# A nanobody against the UPF0102 protein SAMN02910414_00656

The target is the bacterial UPF0102 protein SAMN02910414_00656: MKYNINKRNNKYNKRKVGQEREKQAAVFLEKNGYHIITFNYRNRIGEIDIIARDKESIVFVEVKYRSSARYGWPEEAVDYKKQKNIIAVANYFIMSNNLVDVPMRFDVVSILNNKIEHIQNAFGV

The starting binder is a 124-residue nanobody: EVQLVESGGGVVQPGGSLRLSCAASGFTFDDYFMYWYRQAAGIERELIASINDEGTAYYVDSVKGRFTISRDNSENTMYLQMNSLRAEDTGLYYCAAADAYSIGPSGRFTPDYWGQGTLVTVSS

This is the structural model for those sequences.
Amino acid sequence: MKYNINKRNNKYNKRKVGQEREKQAAVFLEKNGYHIITFNYRNRIGEIDIIARDKESIVFVEVKYRSSARYGWPEEAVDYKKQKNIIAVANYFIMSNNLVDVPMRFDVVSILNNKIEHIQNAFGV
Amino acid sequence: EVQLVESGGGVVQPGGSLRLSCAASGFTFDDYFMYWYRQAAGIERELIASINDEGTAYYVDSVKGRFTISRDNSENTMYLQMNSLRAEDTGLYYCAAADAYSIGPSGRFTPDYWGQGTLVTVSS
Repeated sequence: MKYNINKRNNKYNKRKVGQEREKQAAVFLEKNGYHIITFNYRNRIGEIDIIARDKESIVFVEVKYRSSARYGWPEEAVDYKKQKNIIAVANYFIMSNNLVDVPMRFDVVSILNNKIEHIQNAFGV
Repeated sequence: EVQLVESGGGVVQPGGSLRLSCAASGFTFDDYFMYWYRQAAGIERELIASINDEGTAYYVDSVKGRFTISRDNSENTMYLQMNSLRAEDTGLYYCAAADAYSIGPSGRFTPDYWGQGTLVTVSS
């Protein structure tokens, strides 16, 4: 059935690579003492790649595969609408799980080749 | 200036119904999650119902099936329909609002604004 369709193989490979990046970030976080709660939490507004716990804090993680920019470009100048959407999705998670008055933060995990950069408190405050 | 003004409280017999309203002004209502809290004598203020900016409602177990939260974004108003009222529902009912697109300076998601409360008394 799945023979000689290079177009479908390329699409599968792109999807598999995206899943591998998220798993790579999760492994990194677990090695650093985080507990993964869920992957790809989404609703009509948007999606959060990884939700994790770091001690008492709920951590909402955006996983990026860097293509041209490095850590540190202005986030409110470039990603403001996406930041608002991620915060809203996180607040939906908090409300639906009765986690009101629980510490939370928004992190970015950037992956370039085998190099992982973890930017804590990348936005939100 | 931001205002949340509750109304509709009163005295009602057990098994009765009340409808509370919370009129909001001074902020972009559509961008806010809205909450009802209540405070009985000698007890900390407690969340009883919440509604996100799209109208999805959440309830604590003690009111589920008896209370209905709703919102009308065109009127900047939130409602609480309270049915099958019980003596333990007596208390001061507060409207509260939290910006869906931010978190507080302490890194916690908690309401930004509070009303003054409206009193509900359930007694025979």

The site includes a helical stretch of the target carrying Ala88, Asn91, Tyr92 and Met95, the following loop around Asp101, and a strand bearing Met104 and Phe106. Of the binder's three variable loops, CDR1 and CDR2 mainly face the helix, while CDR3 reaches from the helix to the loop and strand. Numbering is sequential along each chain and follows no antibody scheme.

All structures and outcomes here come from computation, not from experiment. Each trial makes one or two swaps in the parent, the best design so far, and is compared with it.

## CDR2 and CDR3 along the helix

Q: Trial 1 swaps binder Tyr58 to Ser and Ala100 to Phe. How does the design fare?

A: It ranks far worse, with no reliably modelled complex. In the parent, Tyr58 lies against target Met95 and Ser96, and the Ala100 backbone hydrogen-bonds to target Asn91. Serine may leave the helix uncovered, or phenylalanine may crowd it, but the effects cannot be separated.

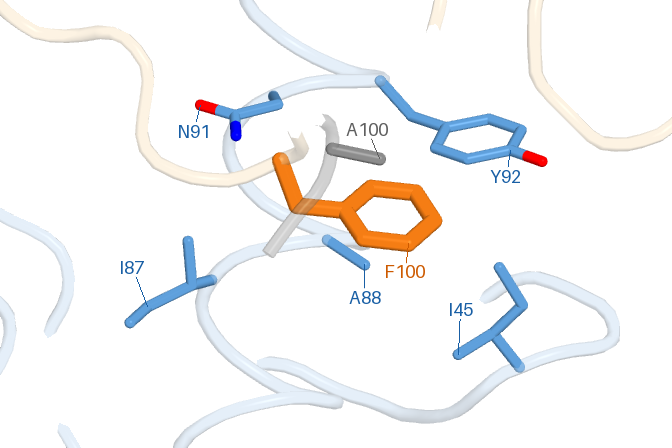
Binder Ala100 to Phe is overlaid on the parent's pose, with the old side chain gray, the new one orange, and target residues including Ala88, Asn91 and Tyr92 blue. In every panel, a dashed line is a polar contact in that particular model; only those that persist from model to model count as bonds in the text.

Q: What happens in trial 2, when binder Tyr101 changes to Lys?

A: The variant is a much poorer predicted binder, and its placement is uncertain. The parent's ring rests on target Lys84 and Ala88. Lysine gives up that flat surface and may bring like charges together.

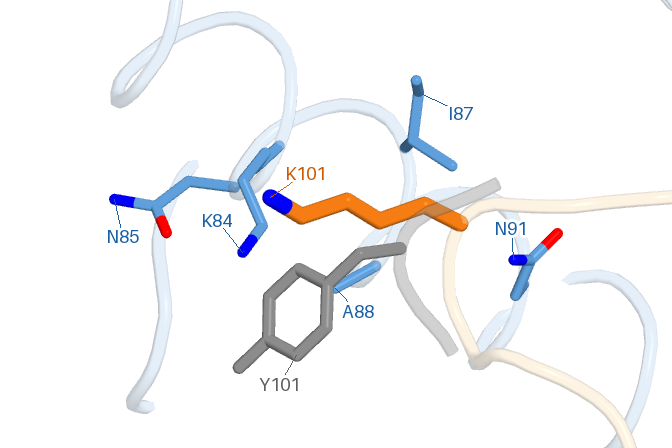
Binder Tyr101 to Lys is overlaid on the parent's pose near target Lys84 and Ala88.

Q: Trial 3 pairs binder Asp53 to Tyr with Gly104 to Ser. What follows?

A: The modelled interface improves, and both swaps enter the parent. Neither old residue has a steady contact, whereas Tyr53 lies against target Tyr92 and Ser104 grazes target Val125. Binder Asn52 gains a hydrogen bond to target Tyr92 and contact with Met95, and binder Leu47 reaches target Val100, although binder Tyr101 leaves target Lys84. The meeting of aromatic rings plausibly helps, but this trial cannot credit either swap alone.

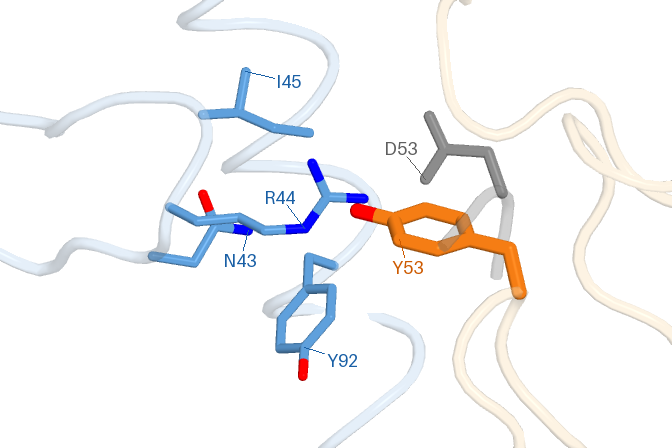
Binder Asp53 to Tyr is shown with target Arg44, Ile45 and Tyr92.

Q: How do binder Tyr53 to His and Tyr101 to Phe perform together in trial 4?

A: They rank far worse, leaving no dependable pose. In the parent, Tyr53 meets target Tyr92, and Tyr101 meets target Ile45 and Ala88. Both replacements are aromatic, so rings alone appear insufficient, though either swap could be responsible.

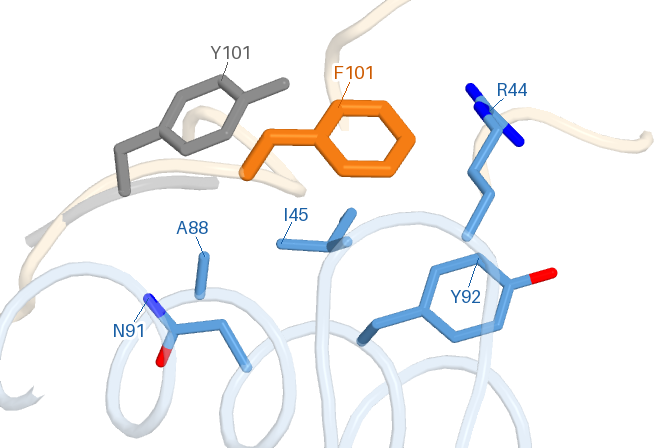
Binder Tyr101 to Phe appears beside target Ile45, Ala88 and Tyr92.

Q: Trial 5 adds a hydroxyl by swapping binder Phe109 to Tyr. What is the effect?

A: The result is a better predicted binder and becomes the parent. Tyr109 keeps the contacts with target Asn91 and Ile94 and the backbone hydrogen bonds with Asp101 and Val102, and it also touches target Met104. The longer side chain may fill the space between helix and strand more fully.

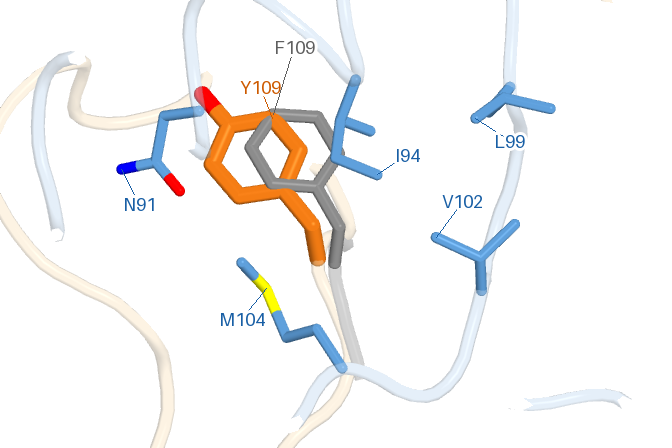
Binder Phe109 to Tyr is drawn among target Asn91, Ile94 and Met104.

## The surfaces near target Tyr92 and Met104

Q: What if trial 6 returns binder Tyr53 to Asp?

A: The design ranks far worse and cannot be placed with confidence. A short, charged side chain is probably a poor substitute for a ring against target Tyr92. Because binder Ser104 stays, this trial isolates the value of Tyr53 in this parent.

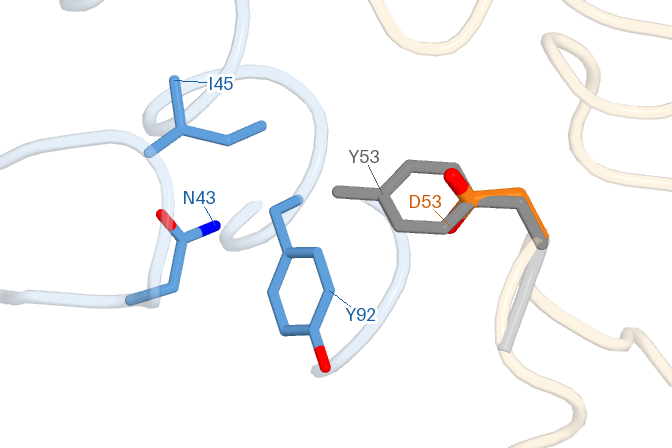
Binder Tyr53 to Asp is overlaid on the parent's pose near target Ile45 and Tyr92.

Q: Trial 7 combines binder Ile103 to Ser with Arg108 to Leu. Where does it rank?

A: It ranks far worse, without a trustworthy model of the complex. The parent's Ile103 nestles against target Met104, Phe106 and Gly124. Its Arg108 lies along target Asp101 and Pro103, forming a salt bridge with Asp101 and a hydrogen bond to that residue's backbone. Losing the hydrophobic contact, the charge pairing or both could explain the drop.

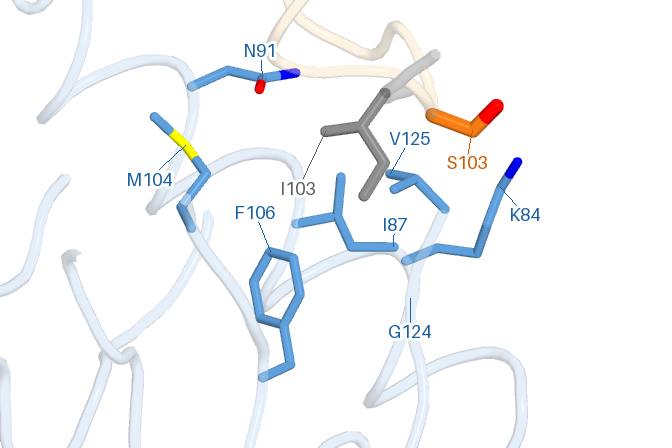
Binder Ile103 to Ser is shown with target Met104, Phe106 and Gly124.

Q: Trial 8 removes a hydroxyl by swapping binder Tyr53 to Phe. What happens?

A: The modelled interface deteriorates sharply. The ring now touches target Ile45 instead of Tyr92. Binder Leu47 loses target Val100, and hydrogen bonds disappear between binder Tyr58 and target Ser96 and between the backbones of binder Tyr109 and target Val102. The hydroxyl may help orient the ring, and with it the whole binder.

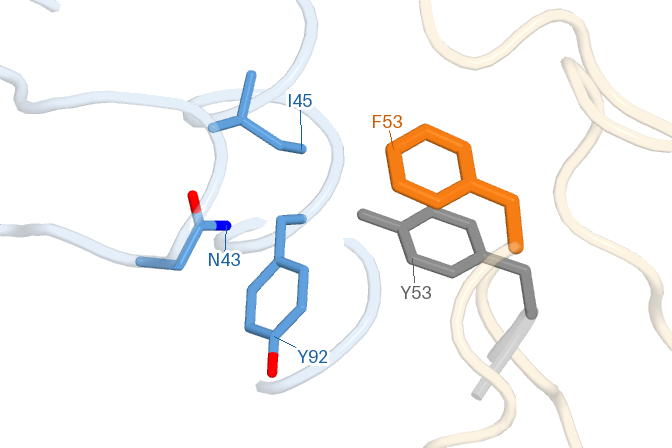
Binder Tyr53 to Phe appears with target Asn43, Ile45 and Tyr92.

Q: How does binder Ser104 to Ile fare in trial 9?

A: It gives a far poorer predicted binder with no settled pose. Ser104 has no steady target contact in this parent, so lost contacts do not explain the result. A bulky, branched side chain might disturb the shape of CDR3.

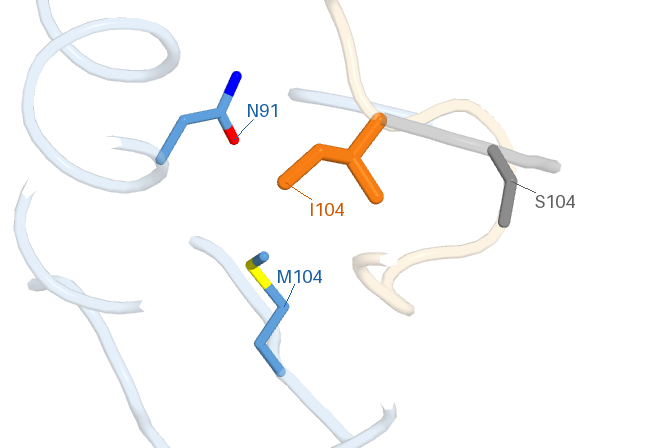
Binder Ser104 to Ile is drawn near target Asn91 and Met104.

## Side-chain and backbone contacts of CDR1 and CDR3

Q: Trial 10 swaps binder Tyr35 to Val. What is the outcome?

A: The variant ranks far worse, and its position on the target is unclear. Tyr35 presses against target Met95, and aromatic rings generally pair well with methionine. Valine is hydrophobic but probably too short to reach.

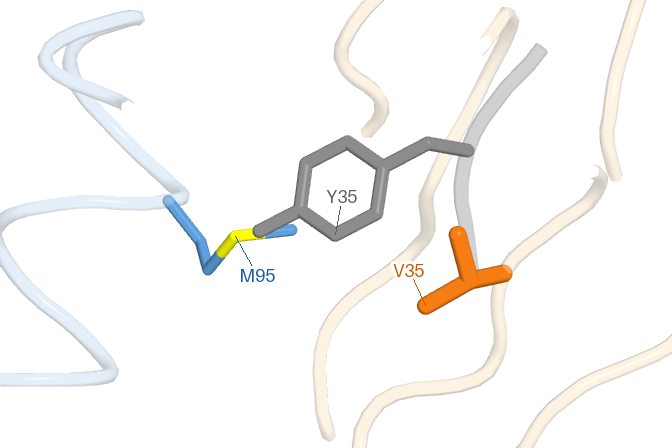
Binder Tyr35 to Val is shown beside target Met95.

Q: What does binder Gly107 to Asp do in trial 11?

A: It makes a much poorer predicted binder that cannot be reliably placed. Gly107 forms a backbone-to-backbone hydrogen bond with target Met104. That close approach may depend on glycine's small size or flexibility.

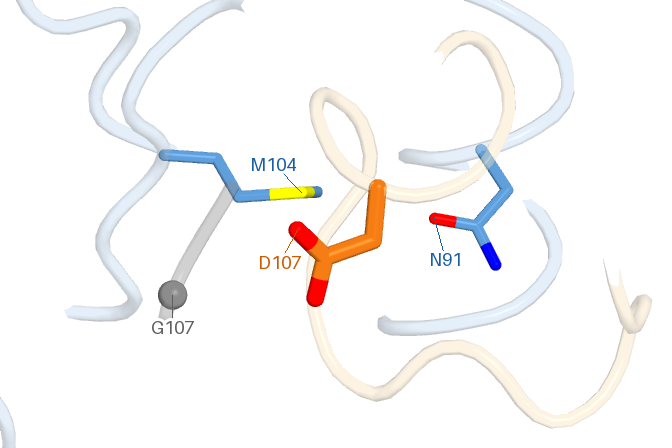
Binder Gly107 to Asp is overlaid on the parent's pose near target Asn91 and Met104.

Q: Trial 12 swaps binder Ser102 to Val and Tyr109 to Ser. How does the pair compare?

A: It ranks about the same, and the parent stays. Val102 preserves the backbone hydrogen bond to target Asn91. Ser109 loses the ring contacts but keeps the backbone pairing and adds hydrogen bonds to the backbone of target Leu99, Asp101 and Val102, which may compensate. Elsewhere, binder Ile103 trades target Met104 for Ile87, while binder Tyr58 and Tyr59 lose hydrogen bonds to target Ser96 and Asn98, respectively.

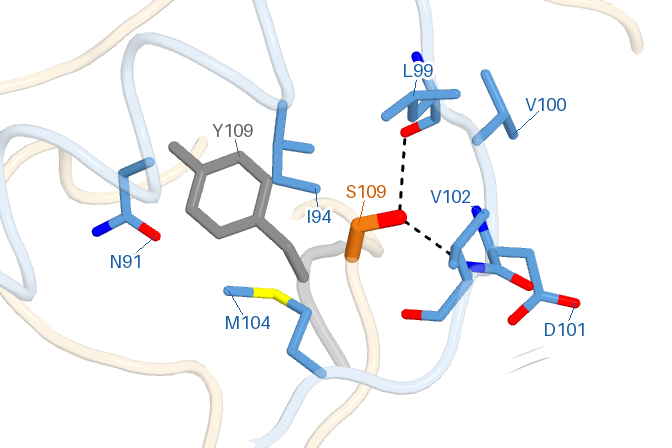
Binder Tyr109 to Ser appears among target Ile94, Leu99, Asp101 and Val102.

## The target from Asn91 to Asn98

Q: What comes of swapping binder Phe33 to Ile in trial 13?

A: The design ranks far worse, with no convincing pose. Phe33 spans target Asn91, Tyr92 and Met95. A branched aliphatic side chain probably cannot cover this face of the helix as a flat ring does.

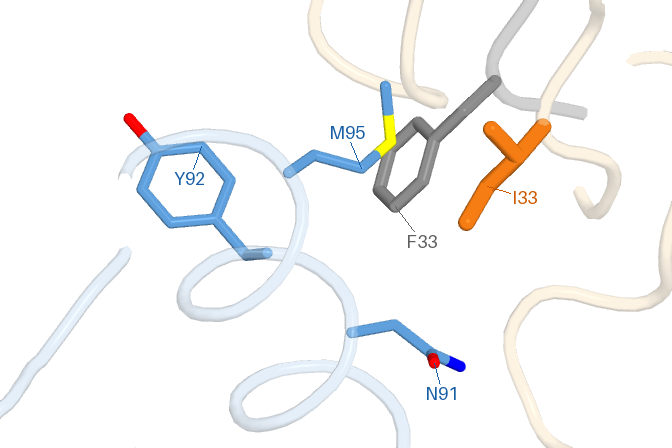
Binder Phe33 to Ile is drawn with target Asn91, Tyr92 and Met95.

Q: Trial 14 swaps binder Tyr53 to Asn. How does the interface respond?

A: The modelled interface deteriorates, though less severely than with Asp or Phe. Asn53 hydrogen-bonds to target Tyr92, and binder Asn52 settles against that ring. However, binder Tyr59 loses its bond to target Asn98, and binder Tyr109 loses its bond to target Val102 and contact with Met104. A neutral polar group seems to replace only part of what tyrosine offers.

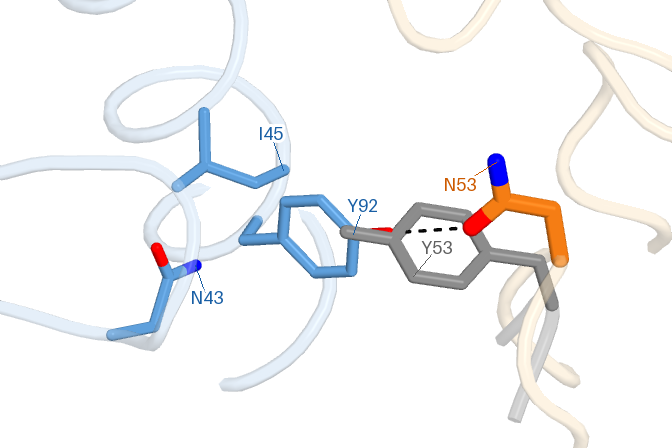
Binder Tyr53 to Asn is shown near target Asn43, Ile45 and Tyr92.

Q: And what of binder Phe33 to Tyr, in trial 15?

A: This is a far poorer predicted binder, and its pose is unresolved. The ring that covers target Asn91, Tyr92 and Met95 in the parent gains only a hydroxyl, which may lack room or a hydrogen-bonding partner.

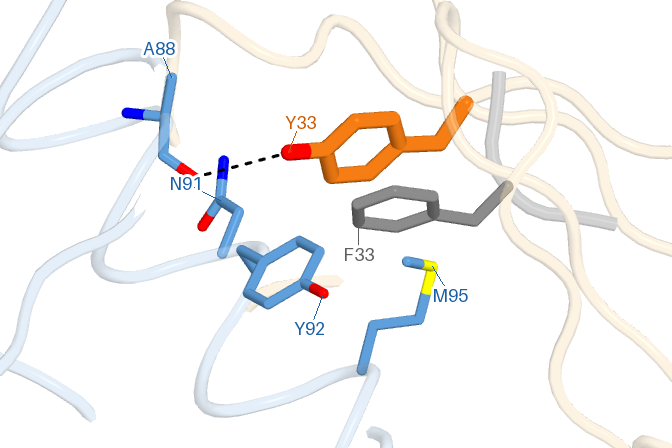
Binder Phe33 to Tyr appears beside target Ala88, Asn91, Tyr92 and Met95.

Q: Trial 16 swaps binder Ala98 to Lys. What is the result?

A: The design ranks better and becomes the parent. Ala98 has no steady contact, and Lys98 only brushes target Asn91, while binder Ile103 shifts from target Met104 to Ile87. These small changes do not clearly explain the gain.

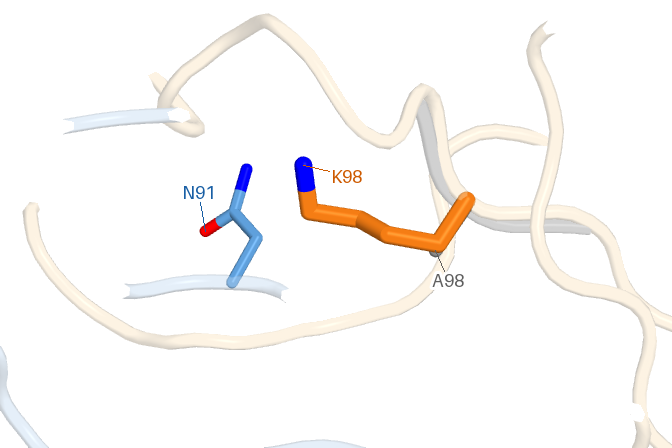
Binder Ala98 to Lys is drawn with target Asn91.

Q: How does trial 17, binder Tyr59 to Gln, turn out?

A: The ranking is essentially unchanged, so the parent keeps Tyr59. Its backbone hydrogen-bonds to target Asn98, whereas Gln59 makes only glancing contact there. The ring itself appears to contribute little.

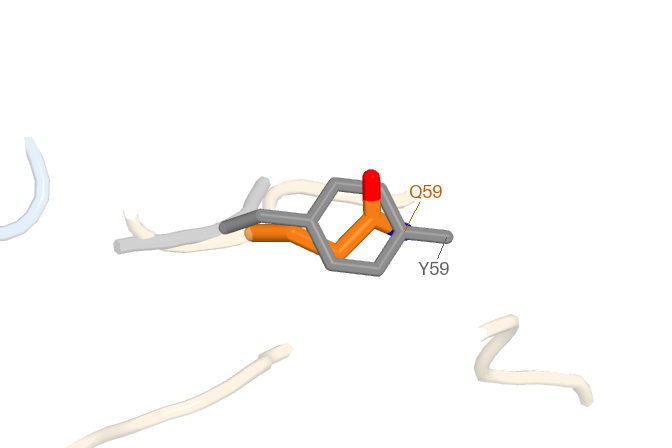
Binder Tyr59 to Gln is shown with no target residue near enough to draw.

Q: Trial 18 swaps binder Asn52 to Leu. What follows?

A: The modelled interface deteriorates greatly. Asn52 hydrogen-bonds to target Tyr92 and touches Met95, while the similarly sized Leu52 merely rests against Tyr92. Binder Leu47 and Tyr59 lose their contacts with target Asn98, and binder Tyr58 leaves target Met95. The amide's hydrogen bond may hold CDR2 in position.

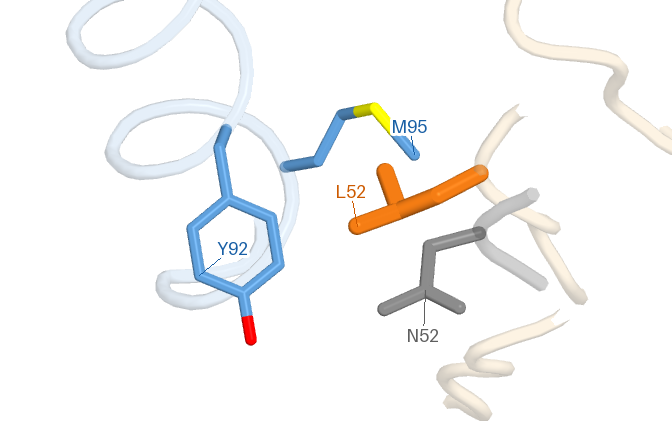
Binder Asn52 to Leu appears with target Tyr92 and Met95.

## The whole interface

The best design overall comes from trial 16 and ranks far better than the start. It carries binder Asp53 to Tyr, Ala98 to Lys, Gly104 to Ser and Phe109 to Tyr.

Its sequence is: EVQLVESGGGVVQPGGSLRLSCAASGFTFDDYFMYWYRQAAGIERELIASINYEGTAYYVDSVKGRFTISRDNSENTMYLQMNSLRAEDTGLYYCAAKDAYSISPSGRYTPDYWGQGTLVTVSS

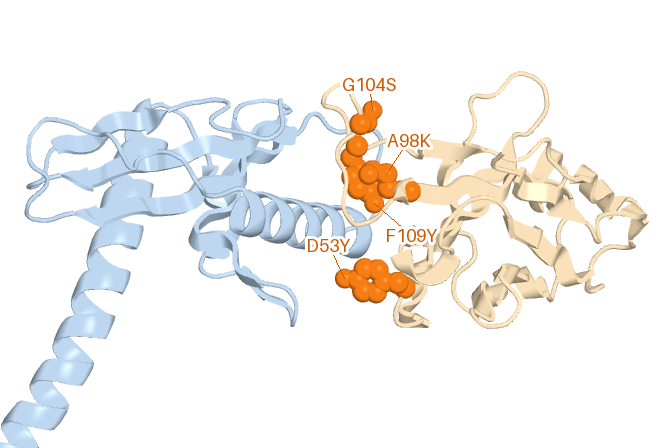
The final complex shows the target in pale blue and the binder in pale orange, with side chains that differ from the start as orange spheres.

Against the target helix, the predictions favor specific aromatic side chains on the binder: Phe33 across target Asn91, Tyr92 and Met95, Tyr35 on Met95, Tyr53 on Tyr92, and Tyr101 on Ala88. They also favor a polar Asn52 to hydrogen-bond with target Tyr92. The best design retains binder Tyr58, changed only in a pair, and the untested salt bridge from binder Glu54 to target Arg44.

Along the target's loop and strand, the predictions favor backbone pairing through binder Gly107 and Tyr109. Tyrosine outranks phenylalanine at 109, although serine does about as well alongside binder Val102. The binder's hydrophobic Ile103 and positive Arg108 are best kept, with the caveat that they are tested only together. Lysine is preferred at binder position 98 for unclear reasons, and position 59 tolerates glutamine.

The predictions argue against shrinking the rings that face the helix, or placing leucine at binder position 52, lysine at 101, isoleucine at 104 or aspartate at 107. They also warn against treating Phe and Tyr as interchangeable: the hydroxyl is favored at binder positions 53 and 109 and strongly disfavored at 33.